# Tuning a minibinder against MAP kinase-activated protein kinase 3

Target, isoform 3 of MAP kinase-activated protein kinase 3: MDGETAGEKGSLVPPPGALGGSALGGAPAPGVRREPKKYAVTDDYQLSKQVLGLGVNGKVLECYHRRSGQKCALKLLYDSPKARQEVDHHWQASGGPHIVRILDVYENMHHGKRCLLIVMECMEGGELFSRIQERGDQAFTEREAAEIMRDIGTAIQFLHSRNIAHRDVKPENLLYTSKEKDAVLKLTDFGFAKETTQNALQTPCYTPYYVAPEVLGPEKYDKSCDMWSLGVIMYILNPWWSHRPHSTQPECSRKTKITGMTSRKR

Starting binder, 81 residues: MSRREREAMHRRLRRQLFEDRLEWARQLFATVMGFLRILDDNPGLSMEEIREAAEETQRRKEELNRKMERIMREFNRRMRQ

A model of the two together, with the target as the first chain:
Amino acid sequence: MDGETAGEKGSLVPPPGALGGSALGGAPAPGVRREPKKYAVTDDYQLSKQVLGLGVNGKVLECYHRRSGQKCALKLLYDSPKARQEVDHHWQASGGPHIVRILDVYENMHHGKRCLLIVMECMEGGELFSRIQERGDQAFTEREAAEIMRDIGTAIQFLHSRNIAHRDVKPENLLYTSKEKDAVLKLTDFGFAKETTQNALQTPCYTPYYVAPEVLGPEKYDKSCDMWSLGVIMYILNPWWSHRPHSTQPECSRKTKITGMTSRKR
Amino acid sequence: MSRREREAMHRRLRRQLFEDRLEWARQLFATVMGFLRILDDNPGLSMEEIREAAEETQRRKEELNRKMERIMREFNRRMRQ
């Protein structure tokens, strides 16, 4: 579909007064803020009817780059201050390790409303724990769990070094590039991300359940949330091995009986 | 019950437990995210109001953990037969 309604195919059209003259030559340097392209996304991409996801912030559709044939994901966000913040934070993070890469961003009209369109690499491997469920009853090895935790931690460390707290690190936002053995795990969905100028906690340990929110300053809550999320993911993956080397489980330690149901595999 | 039937039951129980752990984690994430949204949407809250929201968040987390403990006890009971 070449994306017009009411006199054009599909419903995605350029904003008024932006036709054709707003495209910039040459790609800017990585990490530099960019402006959305104002011409129709369908000039560059063929949209599929395949819905890849239905998030709180909008639909994610399958699309294909017309020139290369590359399969991509397209997220539609109706324009708002929050939508602009999501694009800005994700753009700043794109290119970082284990962060889903933005390919293009567009500003179009959709059903008469202004929208932002984020074109991203297509994460064909699906969610972290959906891939785990497809393995059946196989237990994760300590090595497999450690590699997953390292990958997620690398993404979080990159974001925190750029003063971005993701604040929505959860299984649904951790996706694999493919179903193959060499797939890469990546973090997506910056809809709740926030800029913070507070220093990251200097300890390498994380305390996801221990820190009371009122003890921390507002910006410390934001980064602590990411570290807390990492701890919850660790419990899901292989809590048995985490008991030996860890002291980061005060609240979850009282619940280790829940996560220790497979402990005899070792 | 035959050995084959017992093994099939155990596989179903393990799969169900994994799904229950995932649902527990999803609800736990939603609970904490709800607290952060309250703080973001209400920057003028007093320290007392913040404490009350934190305590409600903690109560909900404890409720989720108690439910998961019950699930784990039942799982262990059924795995013994």

The binder's first helix carries most of the interface. It runs from the target's F129–D137 region, across a hydrophobic patch around W228, V232 and I236, to the charged loop residues R167, D168 and K194. The second helix contributes little contact at the outset.

Nothing here is measured in a lab: both the structures and the outcomes come from computer predictions. Each candidate is built from, and compared with, the best design so far, called the template.

## 1. R21->E

Binder R21, in helix 1, hydrogen-bonds to the backbone of target Y235. Would dropping R21->E mean missing a better binder?

Result: No, drop it; predicted binding declines. The model cannot place this candidate reliably. A plausible cause is that glutamate, unlike arginine, cannot donate hydrogen bonds to backbone carbonyls.

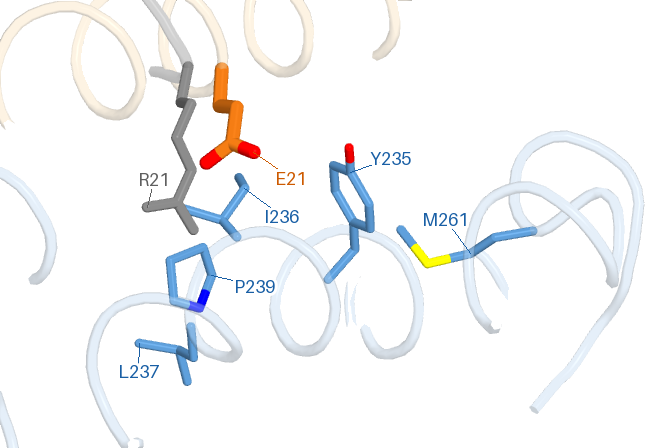
R21->E near target Y235 and P239, with the old side chain gray, the new one orange and target residues blue. Throughout, dashed lines are the polar contacts of just the one model drawn; the text counts only contacts that most of the models share.

## 2. A25->L

Binder A25, in helix 1, rests against target I236. Should A25->L be avoided?

Result: Yes, predicted binding drops sharply. No dependable binding arrangement emerges, suggesting that the space is too tight for leucine.

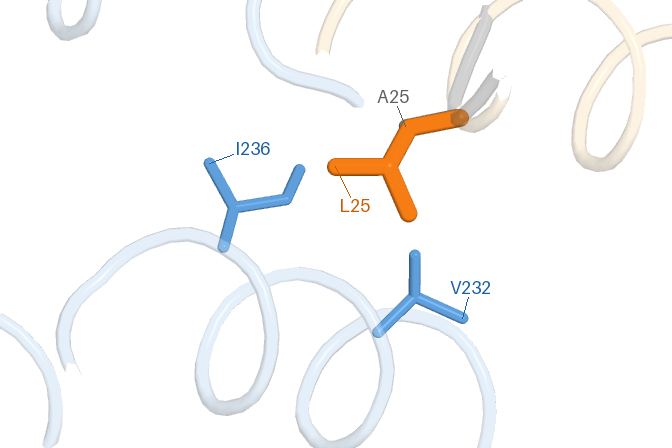
A25->L, laid onto the template's pose, beside target V232 and I236.

## 3. N65->M

Binder N65, in helix 2, only grazes target I258. Does N65->M give the target a stronger partner?

Result: No, an equivalent one is predicted, so the template stays. Methionine also just brushes I258. As the binder shifts, its M68 meets target Y235, while its R26 stops packing against target E172 and its D40 loses the salt bridge to target K194.

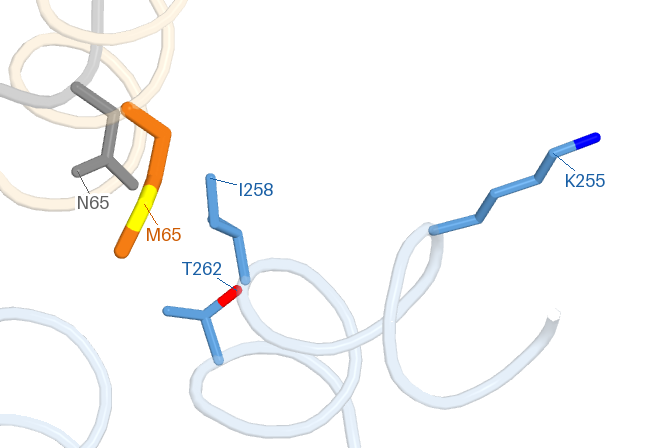
N65->M with target K255, I258 and T262.

## 4. F29->T

Binder F29, in helix 1, nestles among target K170, P171, W228, S229 and V232. Should we expect F29->T to bind worse than the template?

Result: Yes, far worse in the prediction, which finds no trustworthy pose. Small, polar threonine probably leaves empty a pocket that the aromatic ring fills.

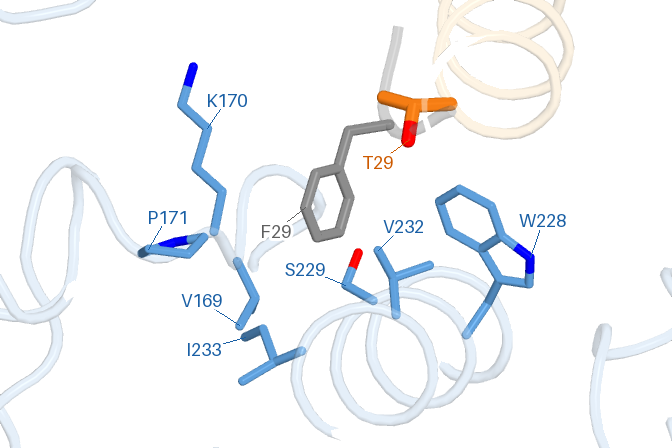
F29->T among target K170, P171, W228 and V232.

## 5. V32->Q

Binder V32, in helix 1, touches target W228. Might V32->Q be expected to bind more poorly?

Result: No; it is predicted to bind better and becomes the template. Glutamine keeps the W228 contact and reaches target P213 and C225, so its extra length may help. The pose shifts, and binder R26 stops packing against target E172.

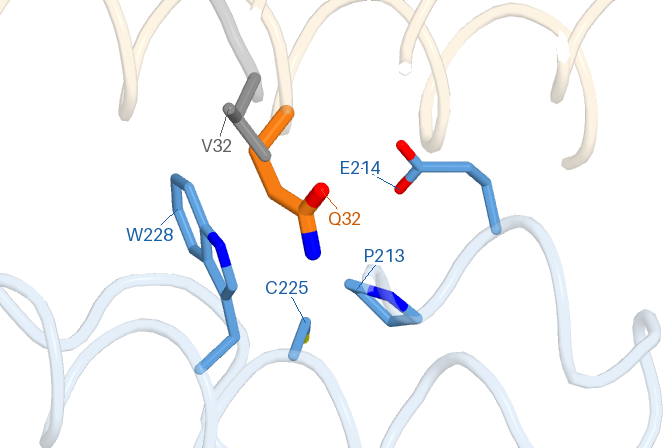
V32->Q with target P213, C225 and W228.

## 6. Q32->M

Binder Q32 now lies against target P213, C225 and W228. Would leaving out Q32->M mean missing a better binder?

Result: No, leave it out; modelled binding falls steeply, with no reliable pose to inspect. Methionine has similar reach, so length alone cannot explain glutamine's advantage. The amide's polarity or shape probably matters too.

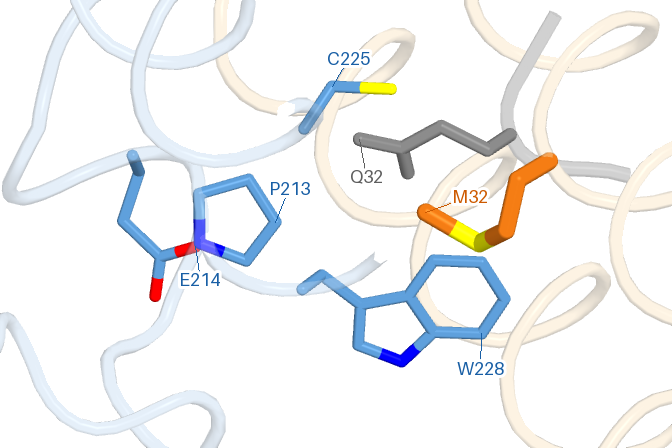
Q32->M with target P213, E214, C225 and W228.

## 7. M33->K

Binder M33, in helix 1, contacts target D168 and F192. Is M33->K a mutation to avoid?

Result: No, it boosts predicted binding and joins the template. In a shifted pose, lysine keeps both contacts and adds a salt bridge to D168. That pairing apparently outweighs the nearby positive charge of target K170.

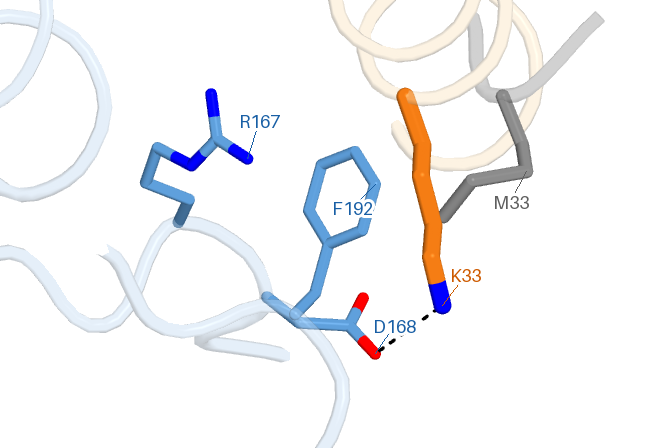
M33->K beside target R167, D168 and F192.

## 8. L22->V

Binder L22, in helix 1, leans on target F129. Does L22->V make a stronger partner than the template?

Result: No, computed binding is about equal, and leucine stays. Valine still reaches F129, and the binder resettles with its W24 against target V232. Either hydrophobic side chain seems adequate here.

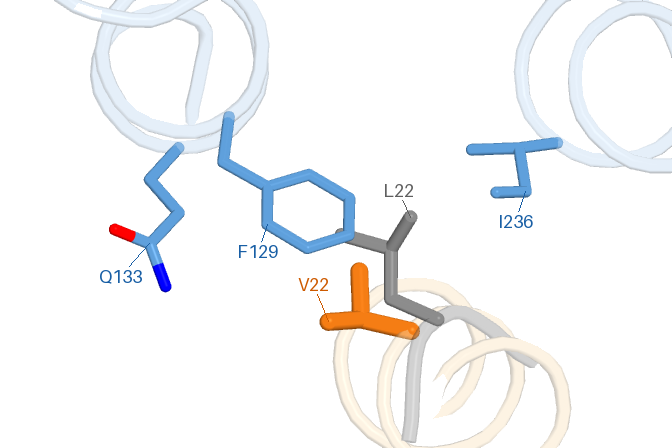
L22->V near target F129, Q133 and I236.

## 9. M72->E

Binder M72, in helix 2, has no consistent contact with the target. Should M72->E bind worse than the template?

Result: No, it is expected to bind better and is carried forward. Glutamate hydrogen-bonds to target Y235 and touches T248, which likely anchors helix 2. The gain comes despite a shift that costs binder R21 its hydrogen bond to the Y235 backbone.

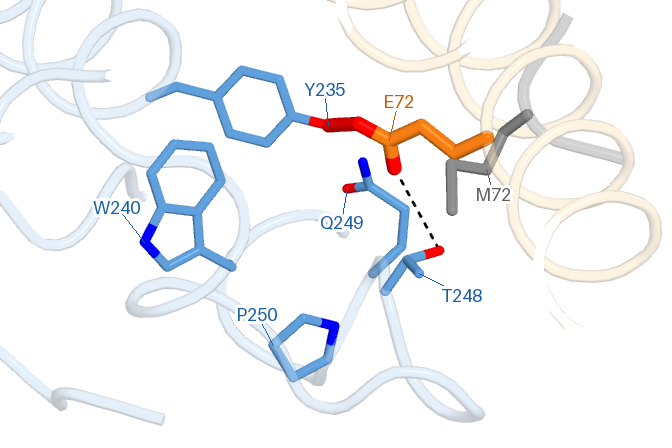
M72->E with target Y235, W240 and T248.

## 10. K61->L

In the current template, binder K61 in helix 2 lies against target W228. Might K61->L bind more poorly?

Result: Yes, poorer binding is expected, so lysine stays. Leucine contacts target P208 and Y209 instead, and the shifted binder brings its F18 to target I236. These contacts apparently do not replace the fit of lysine's long chain against W228.

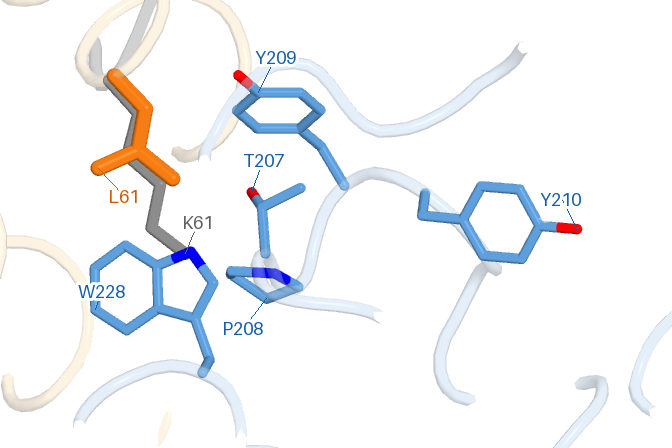
K61->L near target P208, Y209 and W228.

## 11. F18->R

Binder F18, in helix 1, sits against target F129, I132 and Q133. Would dropping F18->R mean missing a better binder?

Result: Yes, keep it; it is predicted to bind better and enters the template. Arginine gives up F129, retains I132 and Q133, and reaches target R135, G136 and W240. It also hydrogen-bonds to the backbone of target G136 and Q138, which phenylalanine cannot do and which may explain the gain.

With the pose adjusted, binder R14 meets target D137, and binder R14 and L17 both meet target W240. Binder R21 stops packing against target P239.

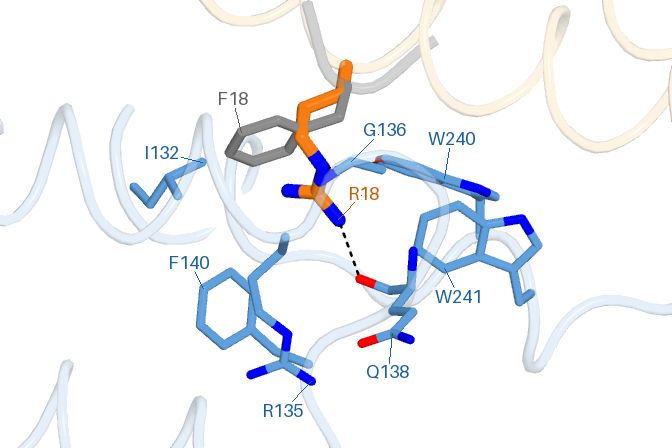
F18->R with target I132, G136, Q138 and W240.

## 12. E62->D

Binder E62, in helix 2, makes no lasting target contact. Should E62->D be avoided?

Result: Not necessarily; it is predicted to be neutral, and the template is unchanged. The pose moves, but aspartate likewise finds no steady partner, probably explaining why the shortening matters little.

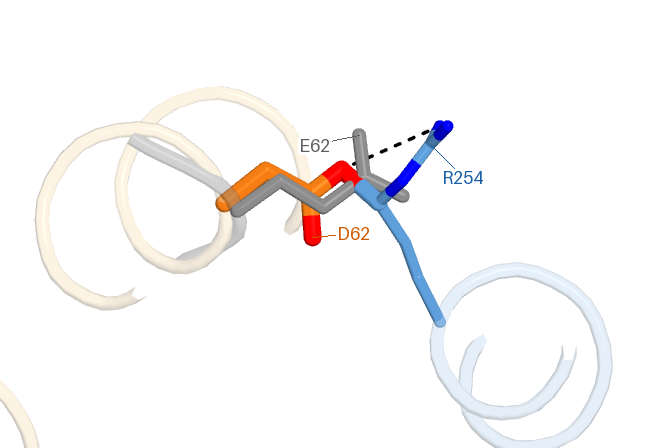
E62->D near target R254, with the old binder laid onto the new pose.

## 13. E19->A, K33->T, D40->E and K61->R

In helix 1, binder E19 hydrogen-bonds to target Q133, K33 forms a salt bridge with target D168, and D40 bridges to target R167 and K194. In helix 2, K61 touches target W228. Do E19->A, K33->T, D40->E and K61->R together give the target a stronger partner?

Result: No, a far weaker one is predicted, and none is kept. Binder A19 loses Q133. T33 still touches target F192 but trades its salt bridge for a hydrogen bond to D168. E40 pairs only with R167, and R61 merely skims W228.

In the shifted pose, binder W24 gains target I236 and binder D41 pairs with target K82, while binder L36 loses target C225. The weakened polar contacts may add up, but no single mutation can be blamed.

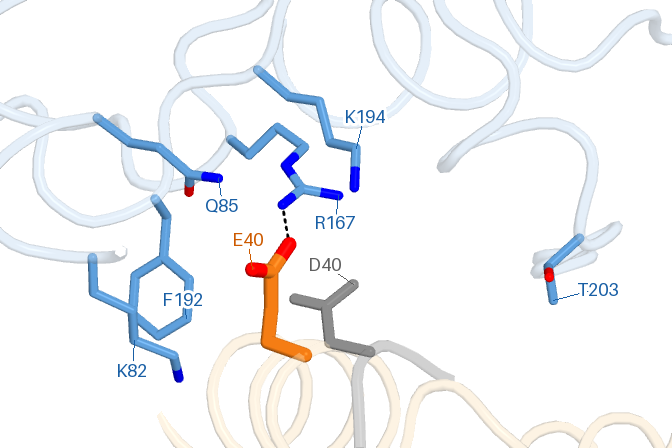
D40->E with target K82, R167 and K194.

## 14. L28->M, M47->N, R51->E and E69->M

Binder L28, in helix 1, contacts target W228 and V232. In helix 2, R51 forms a salt bridge with target E214, while binder M47 and E69 have no stable target contacts. Should the combination of L28->M, M47->N, R51->E and E69->M bind worse than the template?

Result: No, it is predicted to bind better, and all four are carried forward. Binder M28 keeps W228 but not V232, and E51 pairs with target K220. N47 lightly brushes target P213, E214 and G217, as M69 does target S253. Binder I50 and M68 also gain contacts with target P218 and Y235, respectively. This candidate cannot show which mutation is responsible.

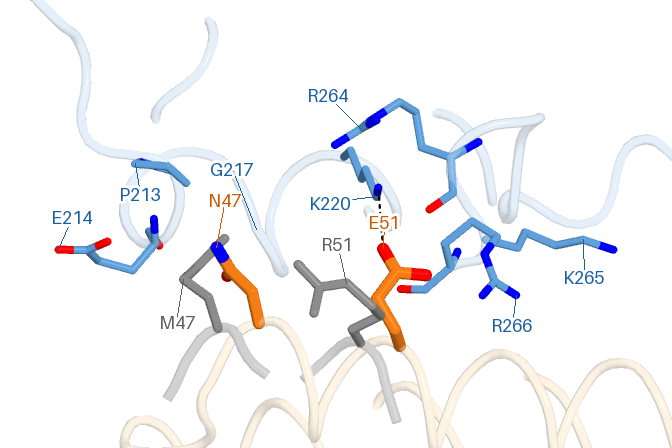
R51->E and M47->N near target P213, E214, G217 and K220.

## 15. E51->A

Binder E51, in helix 2, now forms a salt bridge with target K220. Might E51->A be expected to bind more poorly?

Result: No; predicted binding is similar, and glutamate stays. Alanine has no steady target contact, so the salt bridge appears dispensable. The previous gain may instead come from removing arginine or from the accompanying mutations.

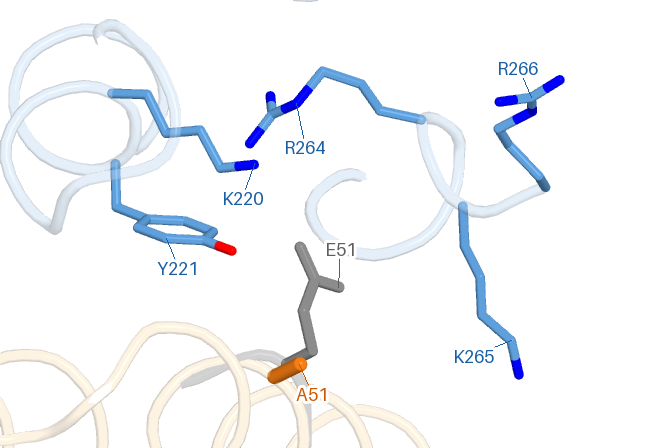
E51->A near target K220 and Y221.

## The best design

Candidate 14 ranks highest, with far better predicted binding than the start. It carries F18->R, L28->M, V32->Q, M33->K, M47->N, R51->E, E69->M and M72->E.

Its sequence: MSRREREAMHRRLRRQLREDRLEWARQMFATQKGFLRILDDNPGLSNEEIEEAAEETQRRKEELNRKMMRIEREFNRRMRQ

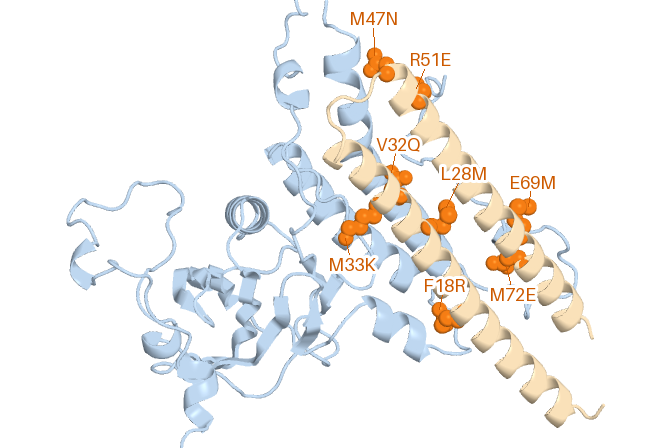
The final complex, with the target pale blue, the binder pale orange and side chains that differ from the start as orange spheres.

## What this target wants

The predictions favor a closely fitted center on binder helix 1: a small alanine at 25, an aromatic ring at 29 among target P171, W228 and V232, and glutamine at 32 against target C225 and W228.

On either side, they favor matched polar groups: arginine at binder position 18 for the backbone of target G136 and Q138, arginine at 21 for the backbone around target N238, and lysine at 33 for target D168. Binder D40 pairs with target R167 and K194, though it is never tested alone. On helix 2, they favor lysine at 61 against target W228 and glutamate at 72 for target Y235.

Binder positions 22, 51, 62 and 65 tolerate the single substitutions tried. The predictions argue most strongly against leucine's bulk at 25, a small polar residue at 29, methionine at 32 and the combined mutations of candidate 13. They also disfavor glutamate at 21 and leucine at 61.